The target was a PadR family transcriptional regulator from Streptosporangium sp. 'caverna'.

Target sequence: MVKMTEATYFILVALLQEPLHGYGIIKRAHEQSSGEVRLPVGTLYSALDRLSETGWVKVEREEIVNGRPRRYYRITDEGVTAVRAEAVRLQRAAFLVIRQIAVMGA

Starting minibinder sequence: SPSEEELEEFQEEQFFILNDMAMDFAAILKKKFPDEESLGTEAYKKLRKKLDDILWKFAGKLEKEYEEFKNR

The predicted pose of the binder on its target:
Amino acid sequence: MVKMTEATYFILVALLQEPLHGYGIIKRAHEQSSGEVRLPVGTLYSALDRLSETGWVKVEREEIVNGRPRRYYRITDEGVTAVRAEAVRLQRAAFLVIRQIAVMGA
Amino acid sequence: SPSEEELEEFQEEQFFILNDMAMDFAAILKKKFPDEESLGTEAYKKLRKKLDDILWKFAGKLEKEYEEFKNR
Repeated sequence: MVKMTEATYFILVALLQEPLHGYGIIKRAHEQSSGEVRLPVGTLYSALDRLSETGWVKVEREEIVNGRPRRYYRITDEGVTAVRAEAVRLQRAAFLVIRQIAVMGA
Repeated sequence: SPSEEELEEFQEEQFFILNDMAMDFAAILKKKFPDEESLGTEAYKKLRKKLDDILWKFAGKLEKEYEEFKNR
């Protein structure tokens, strides 16, 4: 079972609600992580390339505005399945700690 | 005071500016460090951090501009 990186996790989570352009992903990942995740721009675009190769993210649309590309990325059904599986894994890991703390207070 | 639609349009324009900047910074990094092996170098990490700090500092300034617009 392959462990998902924190960056990949928050990119996919950011895309669950709607397609976003690159800065939109950076902003949402920062907000959803309570400020703990600041995706570097190089990390973001290399991760998006990798996620596209795995089929977890696709370019939803691309516009050219004033000679500049505006790319919107969306999560695929495969990506949703992947992030859901990671969320379950994280929940199980967190539960081990919560269970140990509850036993200590009993 | 601006309407909800005016606030959304104002912020969306700021996000496009920041998105253009993020893409330009990523292109600078890719041009200077095109090989995956160079991504672990101190030179790459130093430039990446500097560009990210510039982006977030500018985003902070745009956020203040938005708050001023919102509170007109």

Every structure and change in binding described here was predicted by computation, and none was measured.

The first mutant had glycine in place of the binder's Phe16 and glutamine in place of Arg72. Predicted binding improved, making this the template for further mutations. Phe16, in helix 1, had rested against target His21 and Arg70, whereas glycine hydrogen-bonded to Arg70 through its backbone. Removing the ring may have let that arginine approach, although the distant mutation at 72 was not tested separately. Binder Asp20 lost its salt bridge to target Arg68.

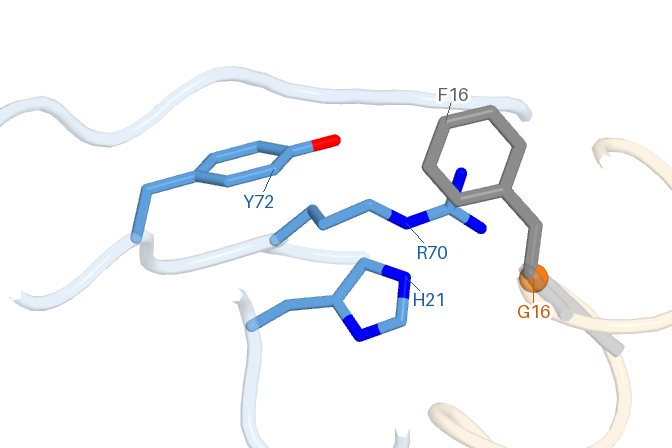
Glycine in place of Phe16, with the old side chain gray, the new residue orange, and target His21, Arg70 and Tyr72 blue. In every panel, a dashed line is a polar contact in that particular model; only those that persist from model to model count as bonds in the text.

Aspartate went in place of both Phe15 and Asn19, and phenylalanine in place of Tyr66. This mutant was superior by the score and became the template. Asp15 still lay against target Tyr23 and Lys27, now forming a salt bridge with the lysine. Asp19 kept the hydrogen bonds to the backbone of target Gly22 and Tyr23 and added a salt bridge to Arg70. Position 66 stayed off the interface, so matching the target's positive charges was the likeliest explanation.

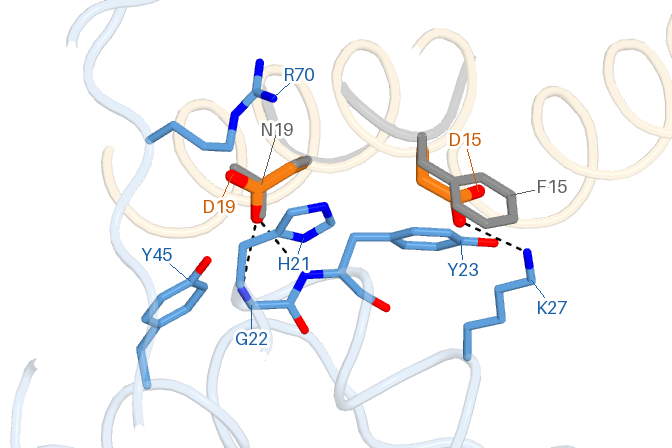
Aspartates in place of Asn19 and Phe15, with target His21, Gly22, Tyr23, Lys27 and Arg70.

With tyrosine in place of both Gly16 and Leu29, and valine in place of Trp56, predicted binding was far weaker. Tyr16 hydrogen-bonded to target Tyr72, but the binder's backbone bonds to target Arg70 and Arg68 disappeared. In helix 3, valine only grazed target Arg38, where tryptophan had covered Ile26, His30 and Arg38. These losses may have outweighed Tyr29's new packing against target Val41 and Gly42.

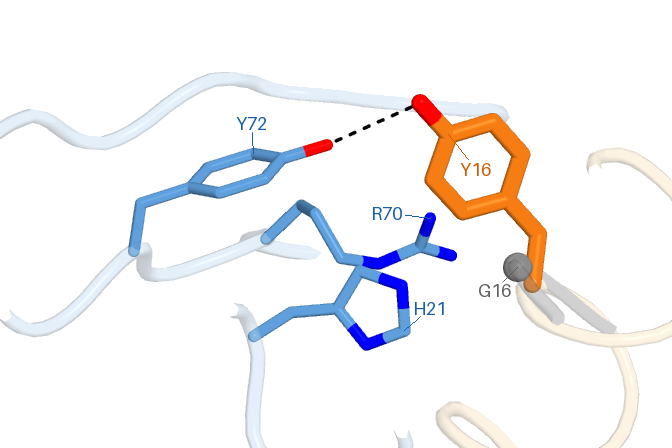
Tyrosine in place of Gly16, with target His21, Arg70 and Tyr72.

Valine in place of Asp15, tyrosine in place of Asp52 and methionine in place of Ala59 were predicted to diminish binding greatly. The mutant could not be placed reliably on the target. Valine could not have kept the salt bridge to target Lys27, and tyrosine may have been too large where Asp52, in helix 3, had met target Pro40 and hydrogen-bonded to the Val41 backbone.

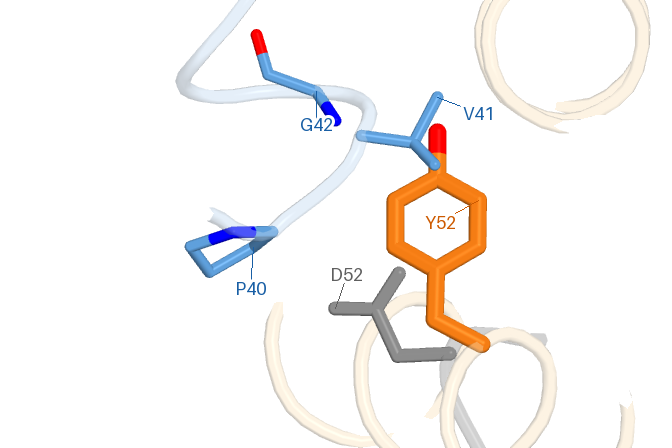
Tyrosine in place of Asp52, laid onto the template's pose, with target Pro40, Val41 and Gly42.

The next mutant carried tyrosine in place of Asp20 and glycine in place of both Ala26 and Ala59. It was far inferior by the score. Tyr20 hydrogen-bonded to the backbone of target Arg68 and Pro69 but gave up the salt bridge to Arg70, and binder position 26 lost its contact with target Tyr45. The new glycines might also have loosened their helices.

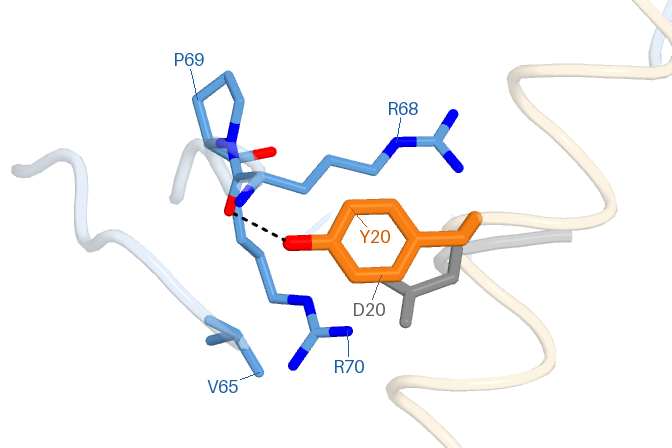
Tyrosine in place of Asp20, with target Val65, Arg68, Pro69 and Arg70.

Glutamate in place of Asp19, phenylalanine in place of Ala26 and isoleucine in place of Arg48 sharply reduced predicted binding. Glu19 held the bonds to the target backbone and gained one to Tyr45, but lost the Arg70 salt bridge, suggesting that the longer acid fitted less well. Phe26 and Ile48 still met target Tyr45 and Pro40, respectively. Binder Asp52 traded its bond to target Val41 for a salt bridge with Arg38.

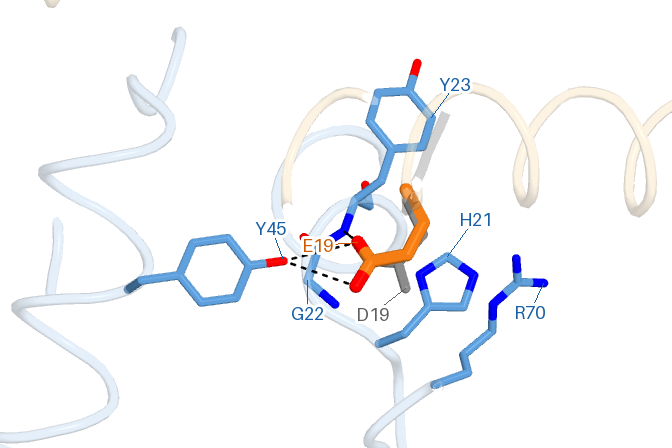
Glutamate in place of Asp19, with target His21, Gly22, Tyr23, Tyr45 and Arg70.

Isoleucine in place of Leu18, methionine in place of Phe25 and tyrosine in place of Leu55 were together expected to hurt badly. Ile18 stayed against target Tyr23, Met25 settled against Val41, and Tyr55 met Tyr23, Ile26 and Val41. However, binder Asp19 no longer packed against target Arg70, and binder Asp20 lost its backbone bond to target Arg68. The added bulk may have displaced helix 1.

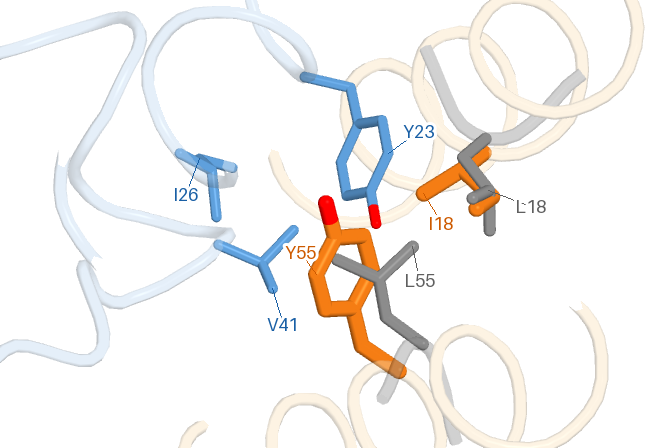
Tyrosine in place of Leu55 and isoleucine in place of Leu18, with target Tyr23, Ile26 and Val41.

Glycine was put in place of the binder's Ser38, alanine in place of Arg48 and glutamine in place of Glu67. The combination was predicted to boost binding and was adopted as the template. Arg48, in helix 3, had leaned on target Pro40, yet none of the new residues touched the target consistently. The contacts did not explain the gain.

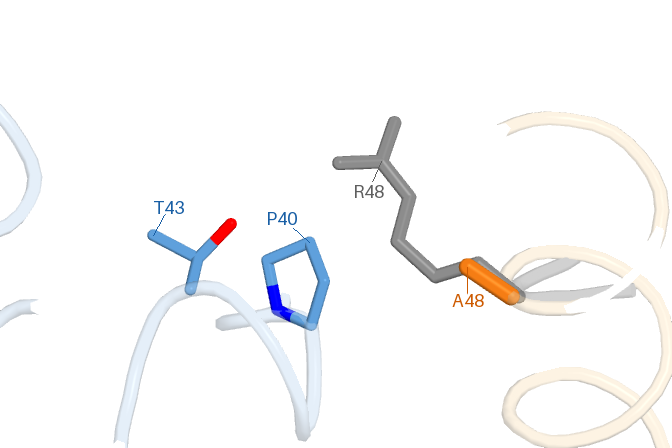
Alanine in place of Arg48, with target Pro40 and Thr43.

With glutamate in place of Gln11 and glutamine in place of Trp56, predicted binding was essentially unchanged, and the template was kept. Glu11 formed a salt bridge with target Lys27. Gln56 hydrogen-bonded to target Arg38 but lacked the tryptophan's contacts with Ile26 and His30. Gains and losses may have cancelled, or the large ring may have mattered little.

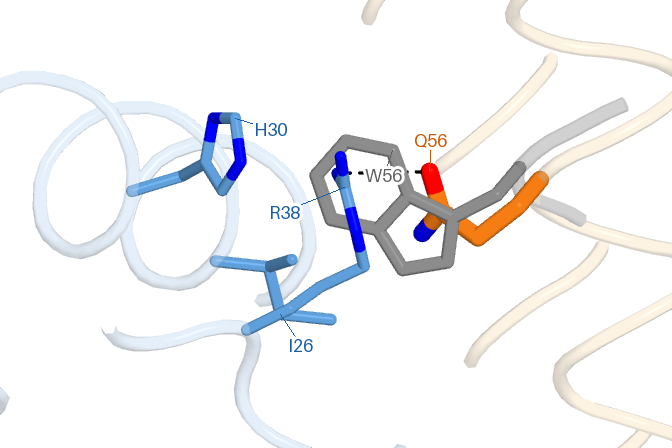
Glutamine in place of Trp56, with target Ile26, His30 and Arg38.

A mutant with glycine in place of Glu13, serine in place of Asp35 and lysine in place of Gly40 was about level by the score and was not carried forward. These binder positions, in helix 1, a loop and helix 2, had no lasting contact with the target before or after.

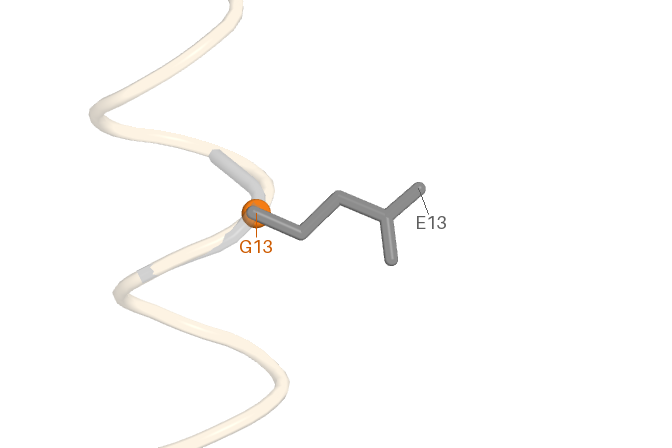
Glycine in place of Glu13, with no target residue near enough to draw.

Glutamate in place of Asp24 and tyrosine in place of Leu55 made predicted binding much weaker. Glu24 preserved the salt bridge to target Arg68, and Tyr55 pressed against target Tyr23 and Val41, which leucine had only brushed. Meanwhile, binder Asp20 lost its salt bridge to target Arg70, and binder Asp52 its contact with target Pro40. Both Tyr55 mutants thus lost contacts elsewhere, which suggested crowding, though neither isolated that mutation.

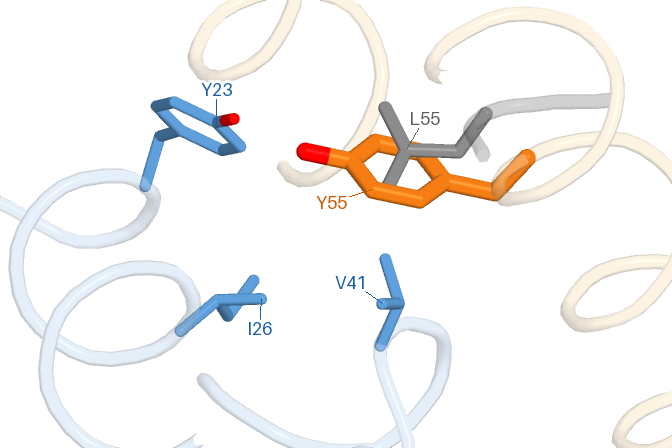
Tyrosine in place of Leu55, with target Tyr23, Ile26 and Val41.

Proline in place of Leu18 came with lysine in place of Leu29 and histidine in place of Tyr44. Predicted binding was greatly reduced, and no dependable model of the complex emerged. Leu18 had lain against target Tyr23, and proline, lacking a backbone amide hydrogen, could have distorted helix 1 there. Binder Leu29 and Tyr44 had only skimmed the target around Gly42.

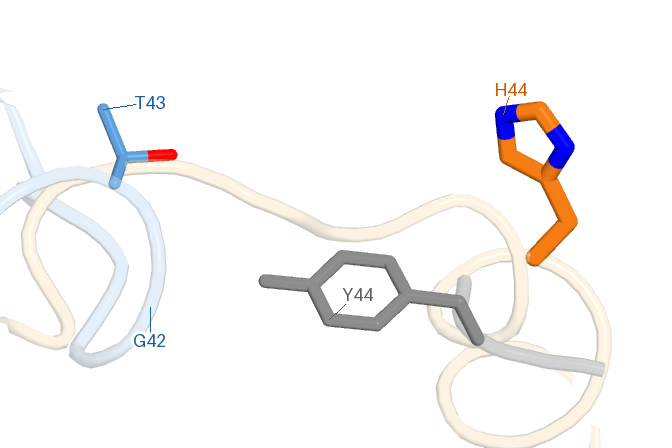
Histidine in place of Tyr44, laid onto the template's pose, with target Gly42 and Thr43.

Glutamate in place of Asp19, with serine in place of both Asp20 and Asp24, was far inferior by the score. Glu19 again bonded to target Tyr45 and lost Arg70, while the neutral serines gave up salt bridges to target Arg70 and Arg68. Leaving both arginines without a binder acid was the probable cost.

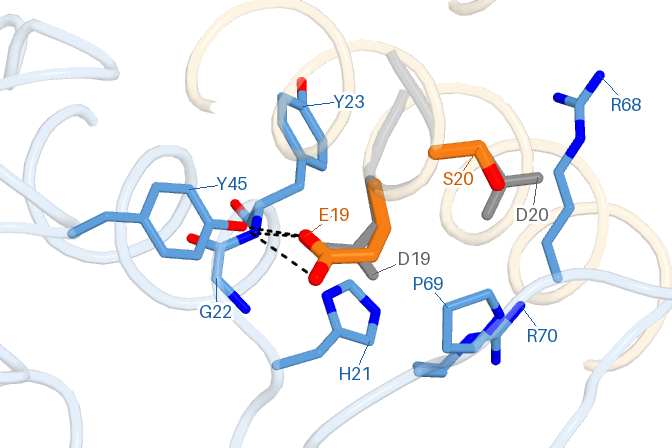
Glutamate in place of Asp19 and serine in place of Asp20, with target residues including Tyr23, Tyr45, Arg68 and Arg70.

Alanine in place of Asp15 and isoleucine in place of Ala26 were expected to hurt severely. Alanine lost the salt bridge to target Lys27 and scarcely reached His21 and Tyr23. The binder's new isoleucine kept contact with target Tyr45 and added Val41, but this extra packing either failed to compensate or was itself unfavorable.

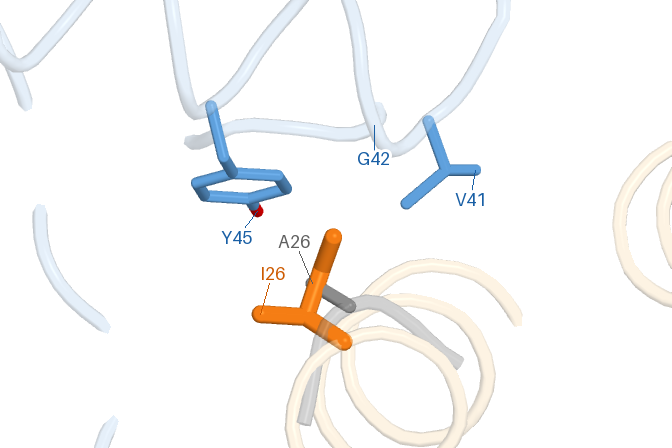
Isoleucine in place of Ala26, with target Val41, Gly42 and Tyr45.

Another mutant had glutamate in place of both Leu18 and Asp52, and histidine in place of Tyr44. Predicted binding was far weaker, and the binder's position on the target was too uncertain to assign new contacts. Glu18 put a charge where leucine had offered a nonpolar surface to target Tyr23, and the longer Glu52 may have been unable to keep the aspartate's hydrogen bond to the target's Val41 backbone. Either could have contributed, as could replacing Tyr44, which had lightly touched target Gly42 and Thr43.

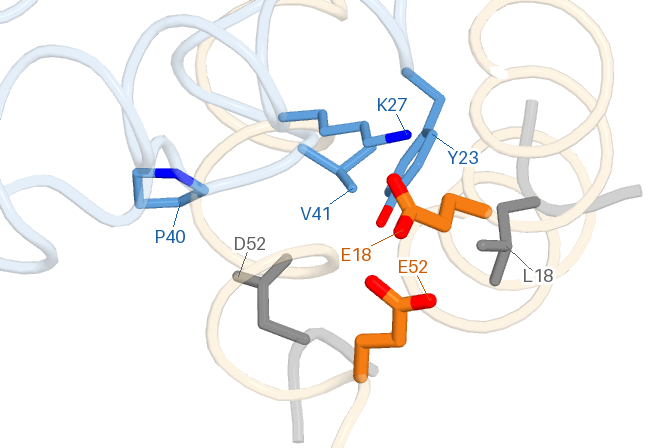
Glutamates in place of Asp52 and Leu18, laid onto the template's pose, with target Tyr23, Lys27, Pro40 and Val41.

With lysine in place of Gln11 and alanine in place of Asp15, predicted binding was weaker. The salt bridge to target Lys27 was again missing, and binder Lys11 lost the glutamine's faint contact with that residue. The drop was smaller than with the other Ala15 mutant, suggesting that isoleucine at binder position 26 had carried its own cost.

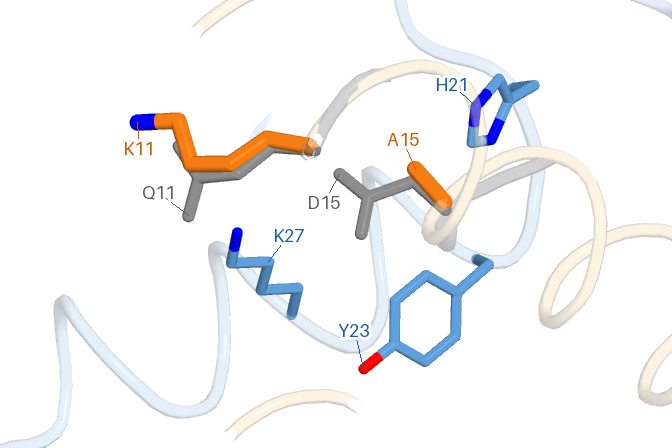
Alanine in place of Asp15 and lysine in place of Gln11, with target His21, Tyr23 and Lys27.

The best design was the template carrying Asp15, Gly16, Asp19, Gly38, Ala48, Phe66, Gln67 and Gln72. Its predicted binding was far stronger than that of the starting design, and its interface was modelled with confidence.

Final sequence: SPSEEELEEFQEEQDGILDDMAMDFAAILKKKFPDEEGLGTEAYKKLAKKLDDILWKFAGKLEKEFQEFKNQ

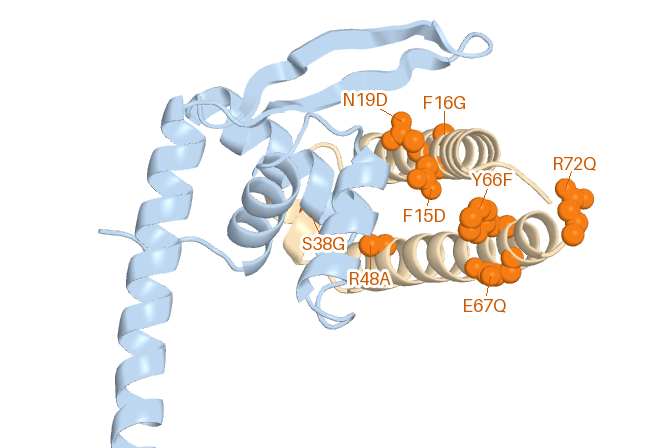
The whole final complex, with the target pale blue, the binder pale orange, and side chains that differ from the start as orange spheres.

The predictions favored an acidic face on binder helix 1, with Asp15 paired to target Lys27, Asp19 and Asp20 to target Arg70, and Asp24 to target Arg68. Aspartate appeared preferable to glutamate at 19, where it reached both Arg70 and the backbone of target Gly22 and Tyr23. The favored helix also had glycine at 16, leucine at 18 against target Tyr23, and alanine at 26 against target Tyr45. On helix 3, Asp52 bonded to the target's Val41 backbone and Trp56 covered target Ile26, His30 and Arg38, although glutamine at 56 was tolerated alongside Glu11.

The predictions disfavored mutants that removed these acids, put proline at 18, or placed bulky residues at binder positions 16, 26, 52 or 55, even when new packing appeared. Because every mutant combined mutations, each preference at a single position remained an inference.